The target is argininosuccinate lyase from Xanthomonadales.

Target sequence: MRTVLLALSLFALPAVSHAYSFTITNSSSSRITGVEVSEDGRSWGYFDIGRGIPAGTSTEVVWDSSTDDSGCEWQVRATFADESVSDPTSFDFCEEDLEIEFDD

Starting binder: IRIRQRFRLGGYDVEVTQRPLPAALAPADDRRRRRYRYYEYEIRDRNDPNAPPYYYYPYGYGMASRTVREIVAALQA

Modelled complex:
């Protein structure tokens, strides 16, 4: 009887959820001071980027565990030390090795 | 600010470059100097440098990355 197989193998299928982290590369001339994320473009949360992301550097950004059951598609905007703000842009955070680069 | 994204999809290395289009290309109903942006998405497979890029032109706000993924999948088929 194959009852053992049913319980162990059937639904190890992952729920659709974002990756643990992603990479931001700041190729601009200004420090990134804030990175915001939103599912609907109305309510915005912030990633913990410490002192920010210096110009010409890359850093790993880690999702807060409270979002583990959320979907893959989020809008992101970055705020820079020169007071500019990037246009909100949607990304699929379930993609492998996602890197988002900001450039002048 | 220009935005690029890179990711792997089914063993392909994908790069998408988002470039805002000049205001002169905005629809006529945008003459109130609204903050709408029209973008060009240049989509490349980094594993095939000889392949021409695919260009996609979303309207207004909120082009979903799902649409980009669907375009990349079609290019790889």
């Amino acid at each position: 009887m194959r009852t053992v197989l049913l319980a162990l193998s059937l639904f190890a299928l992952p729920a659709v959820s974002h990756a643990y982290s992603f990479t931001i590369t700041n190729s601009s001339s200004s420090r990134i001071t804030g990175v915001e994320v939103s599912e609907d473009g109305r309510s915005w949360g912030y990633f913990d980027i410490g002192r920010g992301i210096p110009a010409g550097t890359s850093t790993e950004v880690v999702w807060d565990s409270s979002t583990d059951d959320s979907g893959c598609e989020w809008q992101v905007r970055a705020t820079f030390a020169d007071e500019s703000v990037s246009d909100p842009t949607s990304f699929d955070f379930c993609e492998e090795d996602l890197e988002i680069e900001f450039d002048d | 600010i220009r935005i690029r994204q890179r990711f792997r999809l089914g063993g392909y290395d994908v790069e998408v470059t988002q470039r805002p289009l000049p205001a002169a290309l905005a629809p006529a109903d945008d003459r109130r100097r609204r903050r709408y942006r029209y973008y060009e998405y240049e989509i490349r497979d980094r594993n095939d440098p000889n392949a021409p890029p695919y260009y996609y032109y979303p309207y207004g706000y909120g082009m979903a990355s799902r649409t980009v993924r669907e375009i990349v999948a079609a290019l790889q088929a």

All structures and binding effects described here were predicted by computation, not measured in a laboratory.

## Design 1: Phe7Ser

The Phe7Ser mutation fell in the binder's first strand, where the phenylalanine ring lay against Glu95 and Leu98 in a target loop. Predicted binding was much weaker, and the variant could not be placed on the target with confidence. Serine is small and polar, so it probably could not replace the ring's broad nonpolar contact. The starting binder remained the current lead.

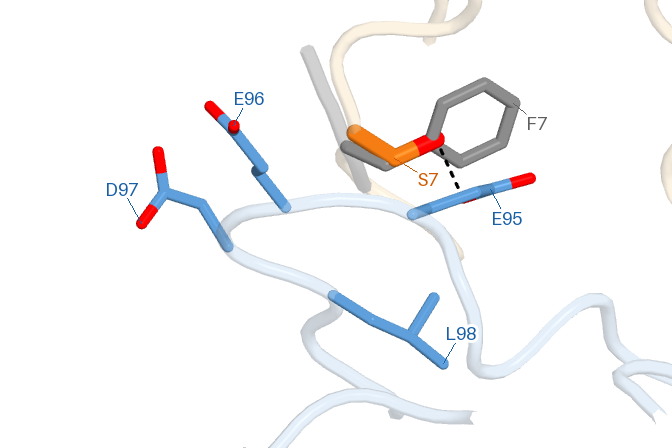
Phe7Ser beside target residues Glu95 to Leu98, with the old side chain in gray, the new one in orange and the target's residues in blue. Dashes in these pictures mark polar contacts in a single prediction; the description keeps to bonds found in a majority of the models.

## Design 2: Gln5Lys

In the same strand, Gln5 rested against the target's Phe91. Changing it to lysine had a strongly negative predicted effect, with no reliable bound structure. Although the target is acidic overall, this position faced an aromatic ring, where a neutral amide may be easier to bury than a charge.

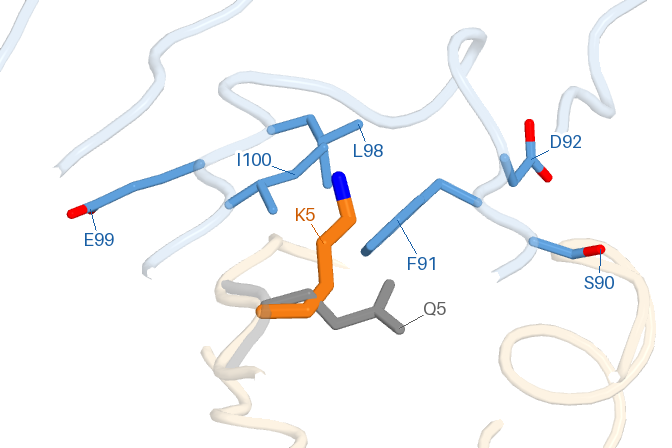
Gln5Lys near target Phe91, Leu98 and Ile100, with the variant overlaid on the earlier design's pose.

## Design 3: Ile1Met and Tyr39Arg

This design combined Ile1Met with Tyr39Arg. At the binder's N-terminus, Ile1 touched the target's Phe80 and Phe102, while Tyr39, in the third strand, lay against the target's Asp87 and hydrogen-bonded to it. The modelled interface improved greatly, and the pair was carried forward in a new lead.

Met1 kept both phenylalanine contacts, whereas Arg39 only grazed the target's Thr89 and Ser90. Elsewhere, binder Arg37 gained a hydrogen bond to the backbone of target Pro88, and binder Met63 settled against target Glu73 and Asp92. Binder Ser65 lost its backbone hydrogen bond to Glu73. Flexible methionine may fit the aromatic patch well, or the change at 39 may have let the binder reseat itself, but neither mutation could be credited alone.

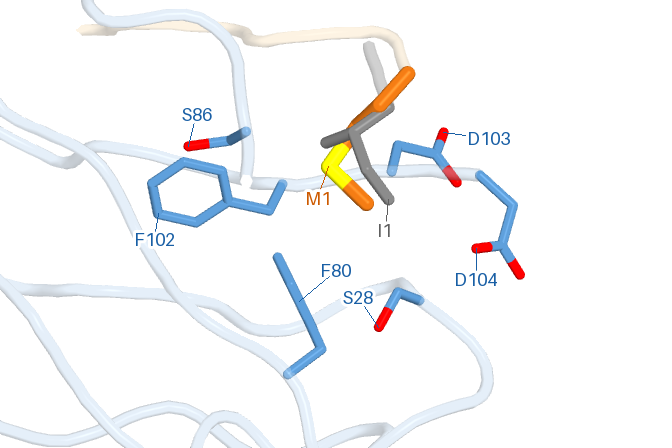
Ile1Met with target Phe80, Phe102 and Asp103.

## Design 4: Ile71Val

Ile71Val trimmed a methyl group from a residue in the binder's helix that had no persistent contact with the target. Predicted binding fell sharply relative to the current lead.

Valine made no lasting contact either, yet the binder lost its Gln18 hydrogen bond to target Thr89 and its Met63 contact with target Glu73. Binder Arg37 exchanged its bond to Pro88 for a salt bridge with Asp87. Perhaps the smaller side chain altered packing within the binder and shifted the residues that met the target.

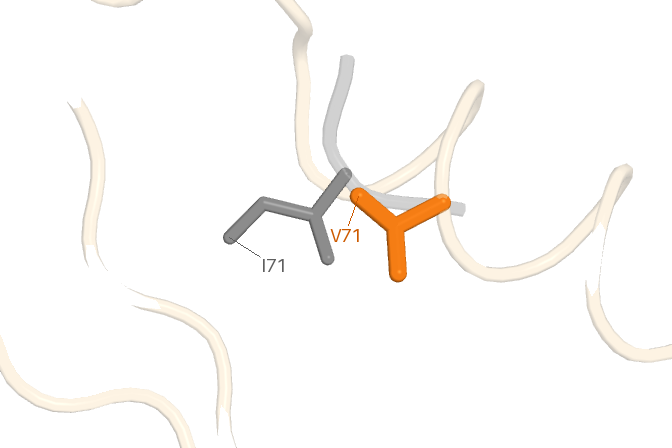
Ile71Val, with no target residue close enough to be drawn.

## Design 5: Gln5Gly

Gln5Gly removed the binder side chain that leaned on the target's Phe91. The modelled interface deteriorated severely, leaving no dependable pose. Glycine offers nothing to pack against a ring and tends to destabilize strands. Together with the lysine result, this suggested that the position needed a side chain of some size, preferably uncharged.

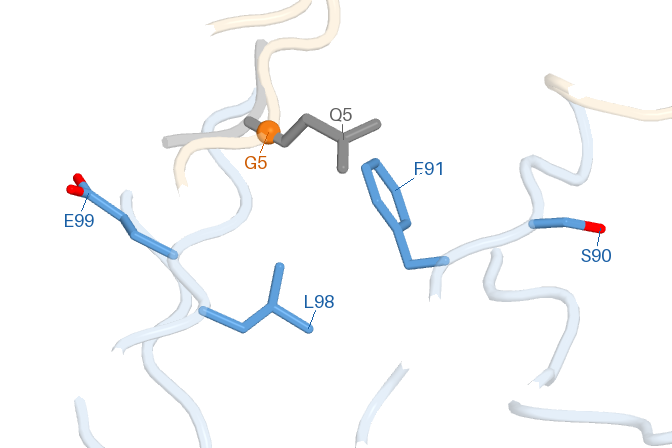
Gln5Gly near target Ser90, Phe91, Leu98 and Glu99.

## Design 6: Arg8Ile

The binder's Arg8, in the first strand, made a backbone hydrogen bond with target Glu96, packed against that residue and formed a salt bridge with Asp97. With isoleucine in its place, predicted binding was far weaker and the binder's position became uncertain. Isoleucine generally suits strands, but it cannot pair with a carboxylate, which probably mattered beside this acidic loop.

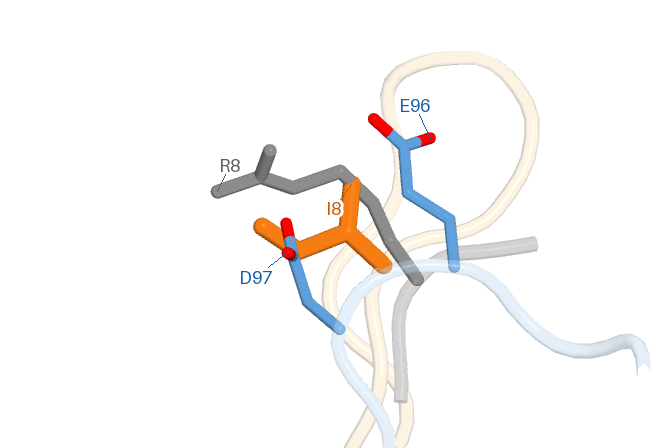
Arg8Ile next to target Glu96 and Asp97.

## Design 7: Ile3Leu

Ile3Leu swapped one isomer for another in the binder's first strand, where Ile3 touched the target's Phe91 and Phe102. The predicted effect was negative, so the lead kept its isoleucine.

Leucine retained both aromatic contacts and also reached target Thr89, to which binder Arg37 gained a hydrogen bond. These additions did not explain the decline. Isoleucine branches next to the backbone, and that shape may have suited the strand and the neighboring rings better.

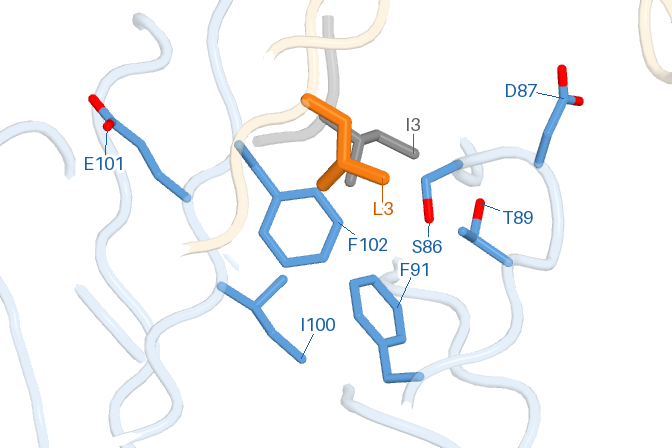
Ile3Leu among target Thr89, Phe91, Ile100 and Phe102.

## Design 8: Ser65Tyr

In the binder's helix, Ser65 hydrogen-bonded to target Asp92 and sat against both Asp92 and Glu95. Replacing it with tyrosine greatly reduced predicted binding.

Tyr65 had no stable contact with the target, and the links from binder Gln18 to Thr89, Arg37 to Pro88 and Met63 to Glu73 all disappeared. Tyrosine also carries a hydroxyl, but at the far end of a bulky ring. It was probably too large for the spot, displacing the binder.

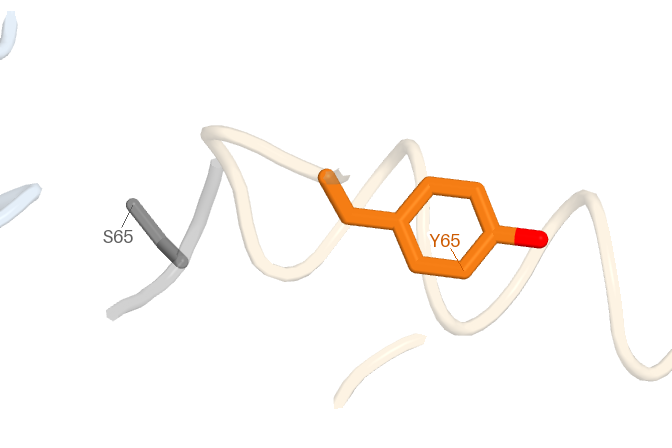
Ser65Tyr, with the old binder overlaid on the new pose and no target residue near enough to show.

## Design 9: Met1Arg

Met1Arg put a charge at the binder position that touched the target's Phe80 and Phe102. Predicted binding came out much weaker.

Arginine stayed against Phe80, touched Asp103, formed salt bridges with Asp82 and Asp104, and hydrogen-bonded to Ser84, all on the target. Binder Ser65 also gained a bond to the backbone of target Asp92. However, position 1 no longer touched Phe102, binder Arg37 lost its bond to Pro88, and binder Met63 left Glu73 and Asp92. The new polar interactions apparently could not make up for the lost packing.

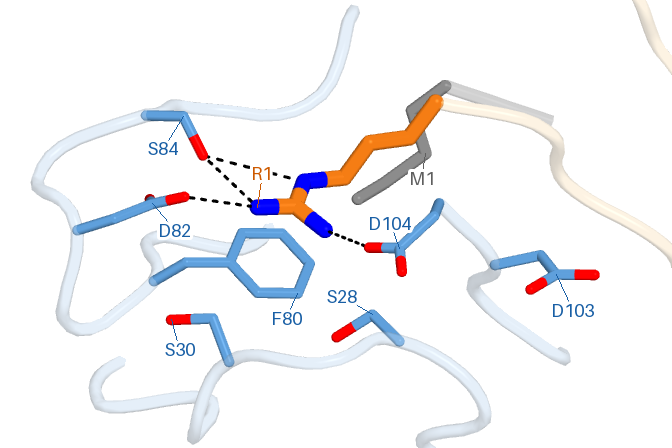
Met1Arg with target Phe80, Asp82, Ser84, Asp103 and Asp104.

## Design 10: Arg6Met

The binder's Arg6 paired its backbone with target Glu99, lay along that residue and formed salt bridges with Glu99 and Glu101. Mutating it to methionine had a large negative predicted effect, and no trustworthy complex emerged. Methionine is also long and flexible, so the missing positive charge was the likeliest cause.

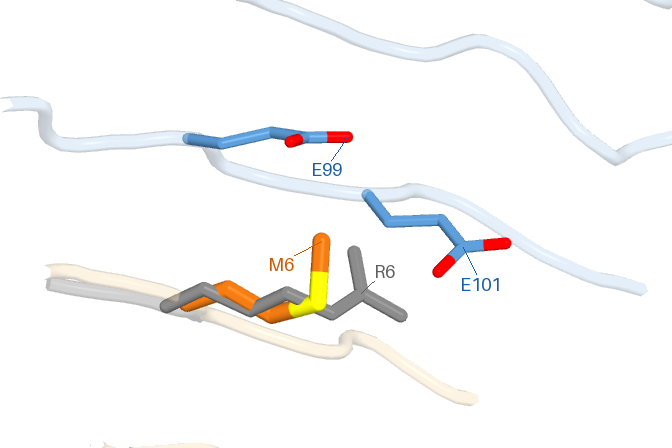
Arg6Met opposite target Glu99 and Glu101.

## Design 11: Gly62Leu

Gly62Leu added a side chain in a binder loop, where the glycine just brushed the target's Ser90. The modelled interface deteriorated.

Leucine found no lasting partner, and binder Arg37 again traded its hydrogen bond to target Pro88 for a salt bridge with Asp87. Glycine can adopt backbone angles that other residues resist, so leucine may have strained the loop.

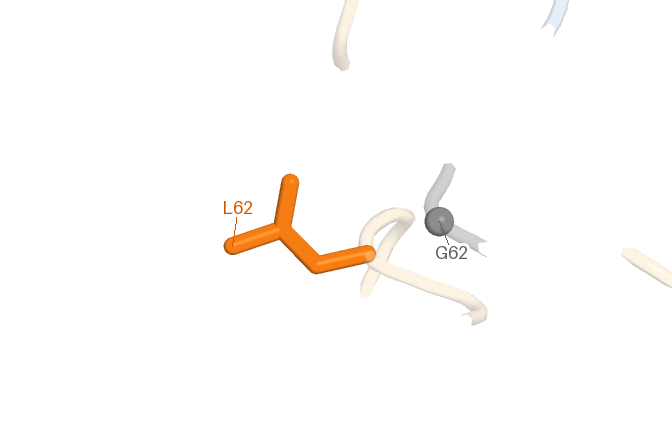
Gly62Leu, with no target residue within drawing range.

## Design 12: Pro58Asp

Pro58, in the binder's fourth strand, had no regular contact with the target. When it became aspartate, predicted binding improved, and the mutation joined Ile1Met and Tyr39Arg in the current lead.

Asp58 also stayed clear of the target, so the contacts offered no explanation. Proline lacks the backbone NH used in sheet hydrogen bonds, and replacing it may have helped the binder's own fold.

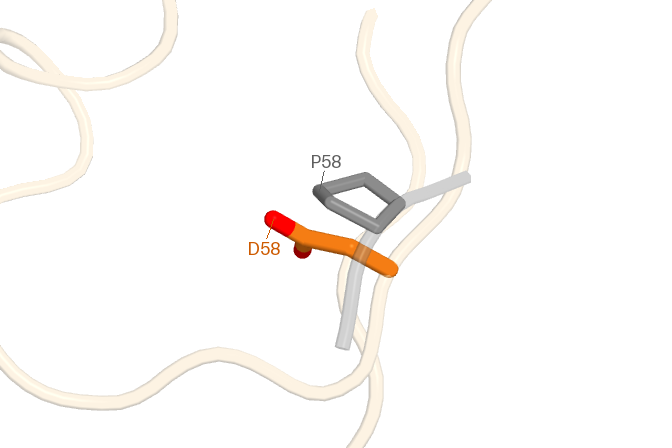
Pro58Asp, with no target residue nearby to display.

## Design 13: Arg39Tyr and Met63Thr

Arg39Tyr restored the binder's original tyrosine where arginine had lightly touched target Thr89 and Ser90. Alongside it, Met63Thr shortened a loop residue that lay against target Glu73, Phe91 and Asp92. Predicted binding was weaker than for the current lead.

Tyr39 did not recover its old hold on Asp87. Thr63 hydrogen-bonded to Glu73 and touched Ser90 but no longer reached Phe91 or Asp92. The binder also lost the packing of Arg6 on Glu99 and Leu9 on Glu95, along with Ser65's hydrogen bond to Asp92. Methionine's reach may have mattered, though either mutation could have been responsible.

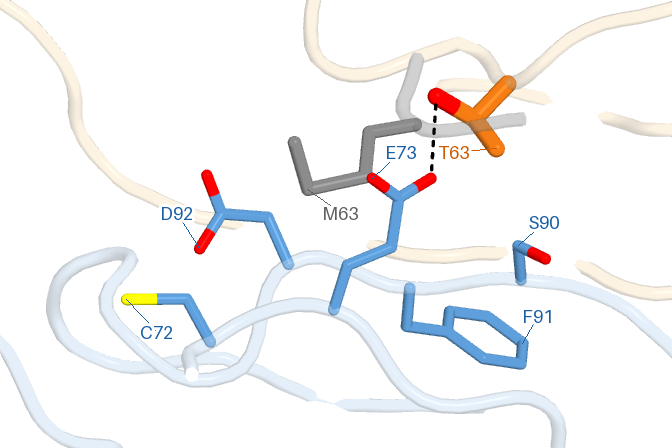
Met63Thr with target Glu73, Ser90, Phe91 and Asp92.

## Design 14: Phe7Met and Gln18Asn

Phe7Met replaced the binder's ring against target Glu95 and Leu98, and Gln18Asn shortened the second-strand residue that hydrogen-bonded to target Thr89. The predicted effect was strongly negative, with no convincing bound arrangement. Methionine may have lacked the ring's flat surface, or asparagine may have fallen short of Thr89. The two effects could not be separated.

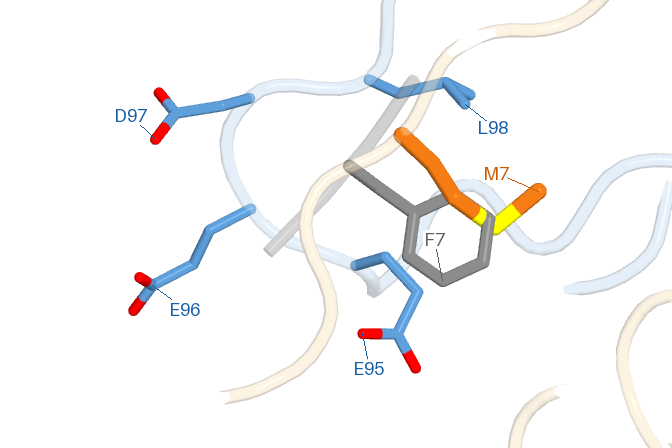
Phe7Met beside the target loop from Glu95 to Leu98.

## Design 15: Met1Arg and Arg69Lys

This design paired Met1Arg with Arg69Lys. In the current lead, Met1 touched the target's Phe80, Phe102 and Asp103, while Arg69, in the helix, formed salt bridges with the target's Asp92 and Glu95. Predicted binding dropped steeply, and the pose was unreliable. Met1Arg alone had already done badly in an earlier lead, so this result said little about lysine at 69.

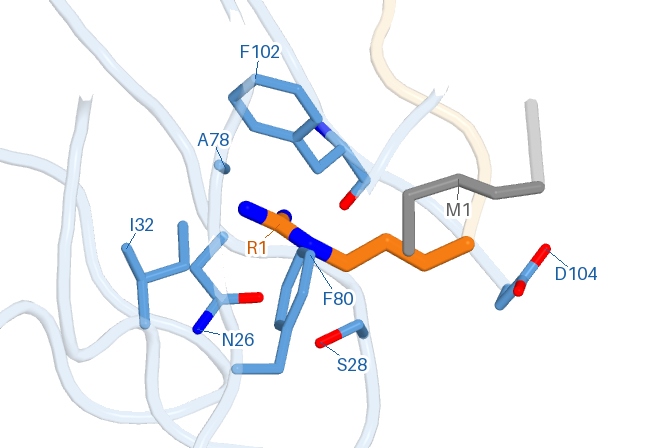
Met1Arg near target Phe80, Phe102 and Asp104, with the variant superimposed on the earlier design's pose.

## Design 16: Arg37Lys

In the binder's third strand, Arg37 rested on target Asp87 and hydrogen-bonded to the backbone of Pro88. After its mutation to lysine, predicted binding was essentially unchanged, and the lead kept arginine. Lys37 formed a salt bridge with Asp87 instead, which seemed a roughly even exchange.

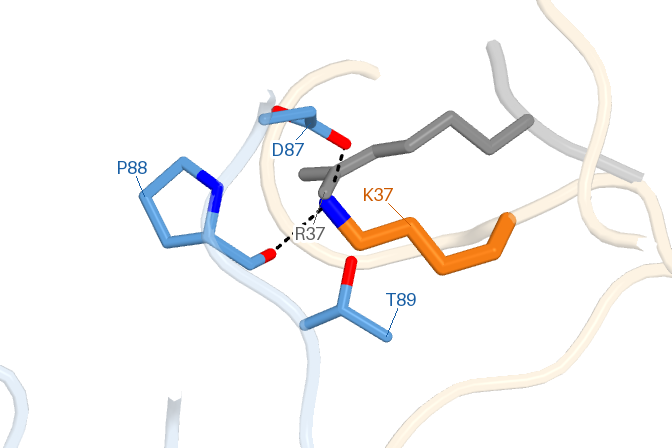
Arg37Lys with target Asp87, Pro88 and Thr89.

## Design 17: Phe7Lys and Met63Gln

Phe7Lys changed the binder residue lying on target Glu95 and Leu98, and Met63Gln changed the one against target Glu73, Phe91 and Asp92. The modelled interface deteriorated badly, and the binder had no well-defined placement. Both mutations made a nonpolar contact more polar. Neither could be blamed alone, although the result agreed with the other replacements of Phe7.

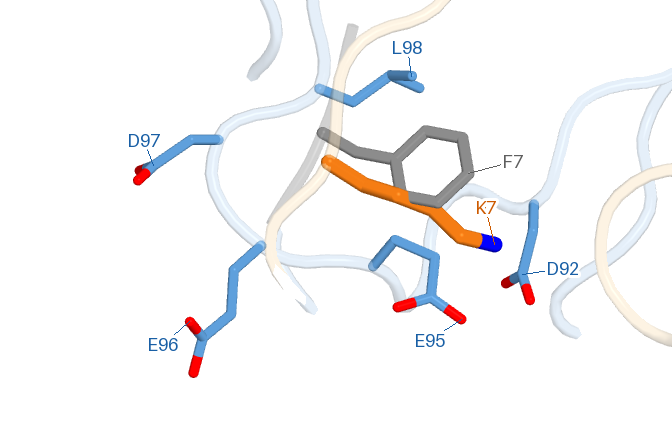
Phe7Lys near target Glu95, Asp97 and Leu98, with the variant laid over the earlier design's pose.

## What the predictions favor

The best binder was design 12, carrying Ile1Met, Tyr39Arg and Pro58Asp. Its interface was modelled with confidence, and its predicted binding was much stronger than that of the starting design.

Final binder: MRIRQRFRLGGYDVEVTQRPLPAALAPADDRRRRRYRYREYEIRDRNDPNAPPYYYYDYGYGMASRTVREIVAALQA

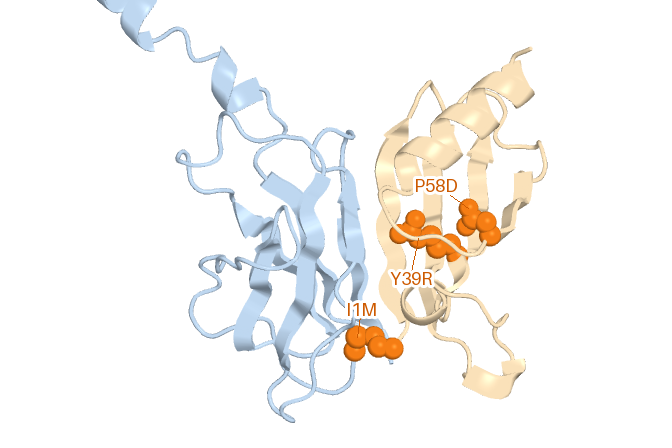
The final complex, with the target in pale blue, the binder in pale orange and the side chains changed from the start as orange spheres.

Above all, the predictions favored a binder strand that paired with the target's backbone from Glu96 to Asp103 and alternated two kinds of side chain. On one face, Arg2, Arg4, Arg6 and Arg8 met the target's Asp103, Glu101, Glu99 and Asp97. On the other, uncharged residues covered its hydrophobic surface: Met1 on Phe80 and Phe102, Ile3 on Phe91 and Phe102, Gln5 on Phe91, and Phe7 on Leu98.

Beyond that strand, the best model used the binder's long Met63 against target Phe91, small polar Ser65 at Asp92, and positive Arg69 at Asp92 and Glu95. Binder Gln18 hydrogen-bonded to target Thr89, and either arginine or lysine served at 37, beside target Asp87. Away from the interface, the models preferred Ile71 to valine, Gly62 to leucine and Asp58 to proline.

The predictions argued against removing the charge at binder positions 6 or 8, adding one at 1 or 5, giving up the ring at 7, or introducing bulk at 65. On this acidic target, they favored positive side chains facing the carboxylates and close, uncharged packing over the aromatic rings.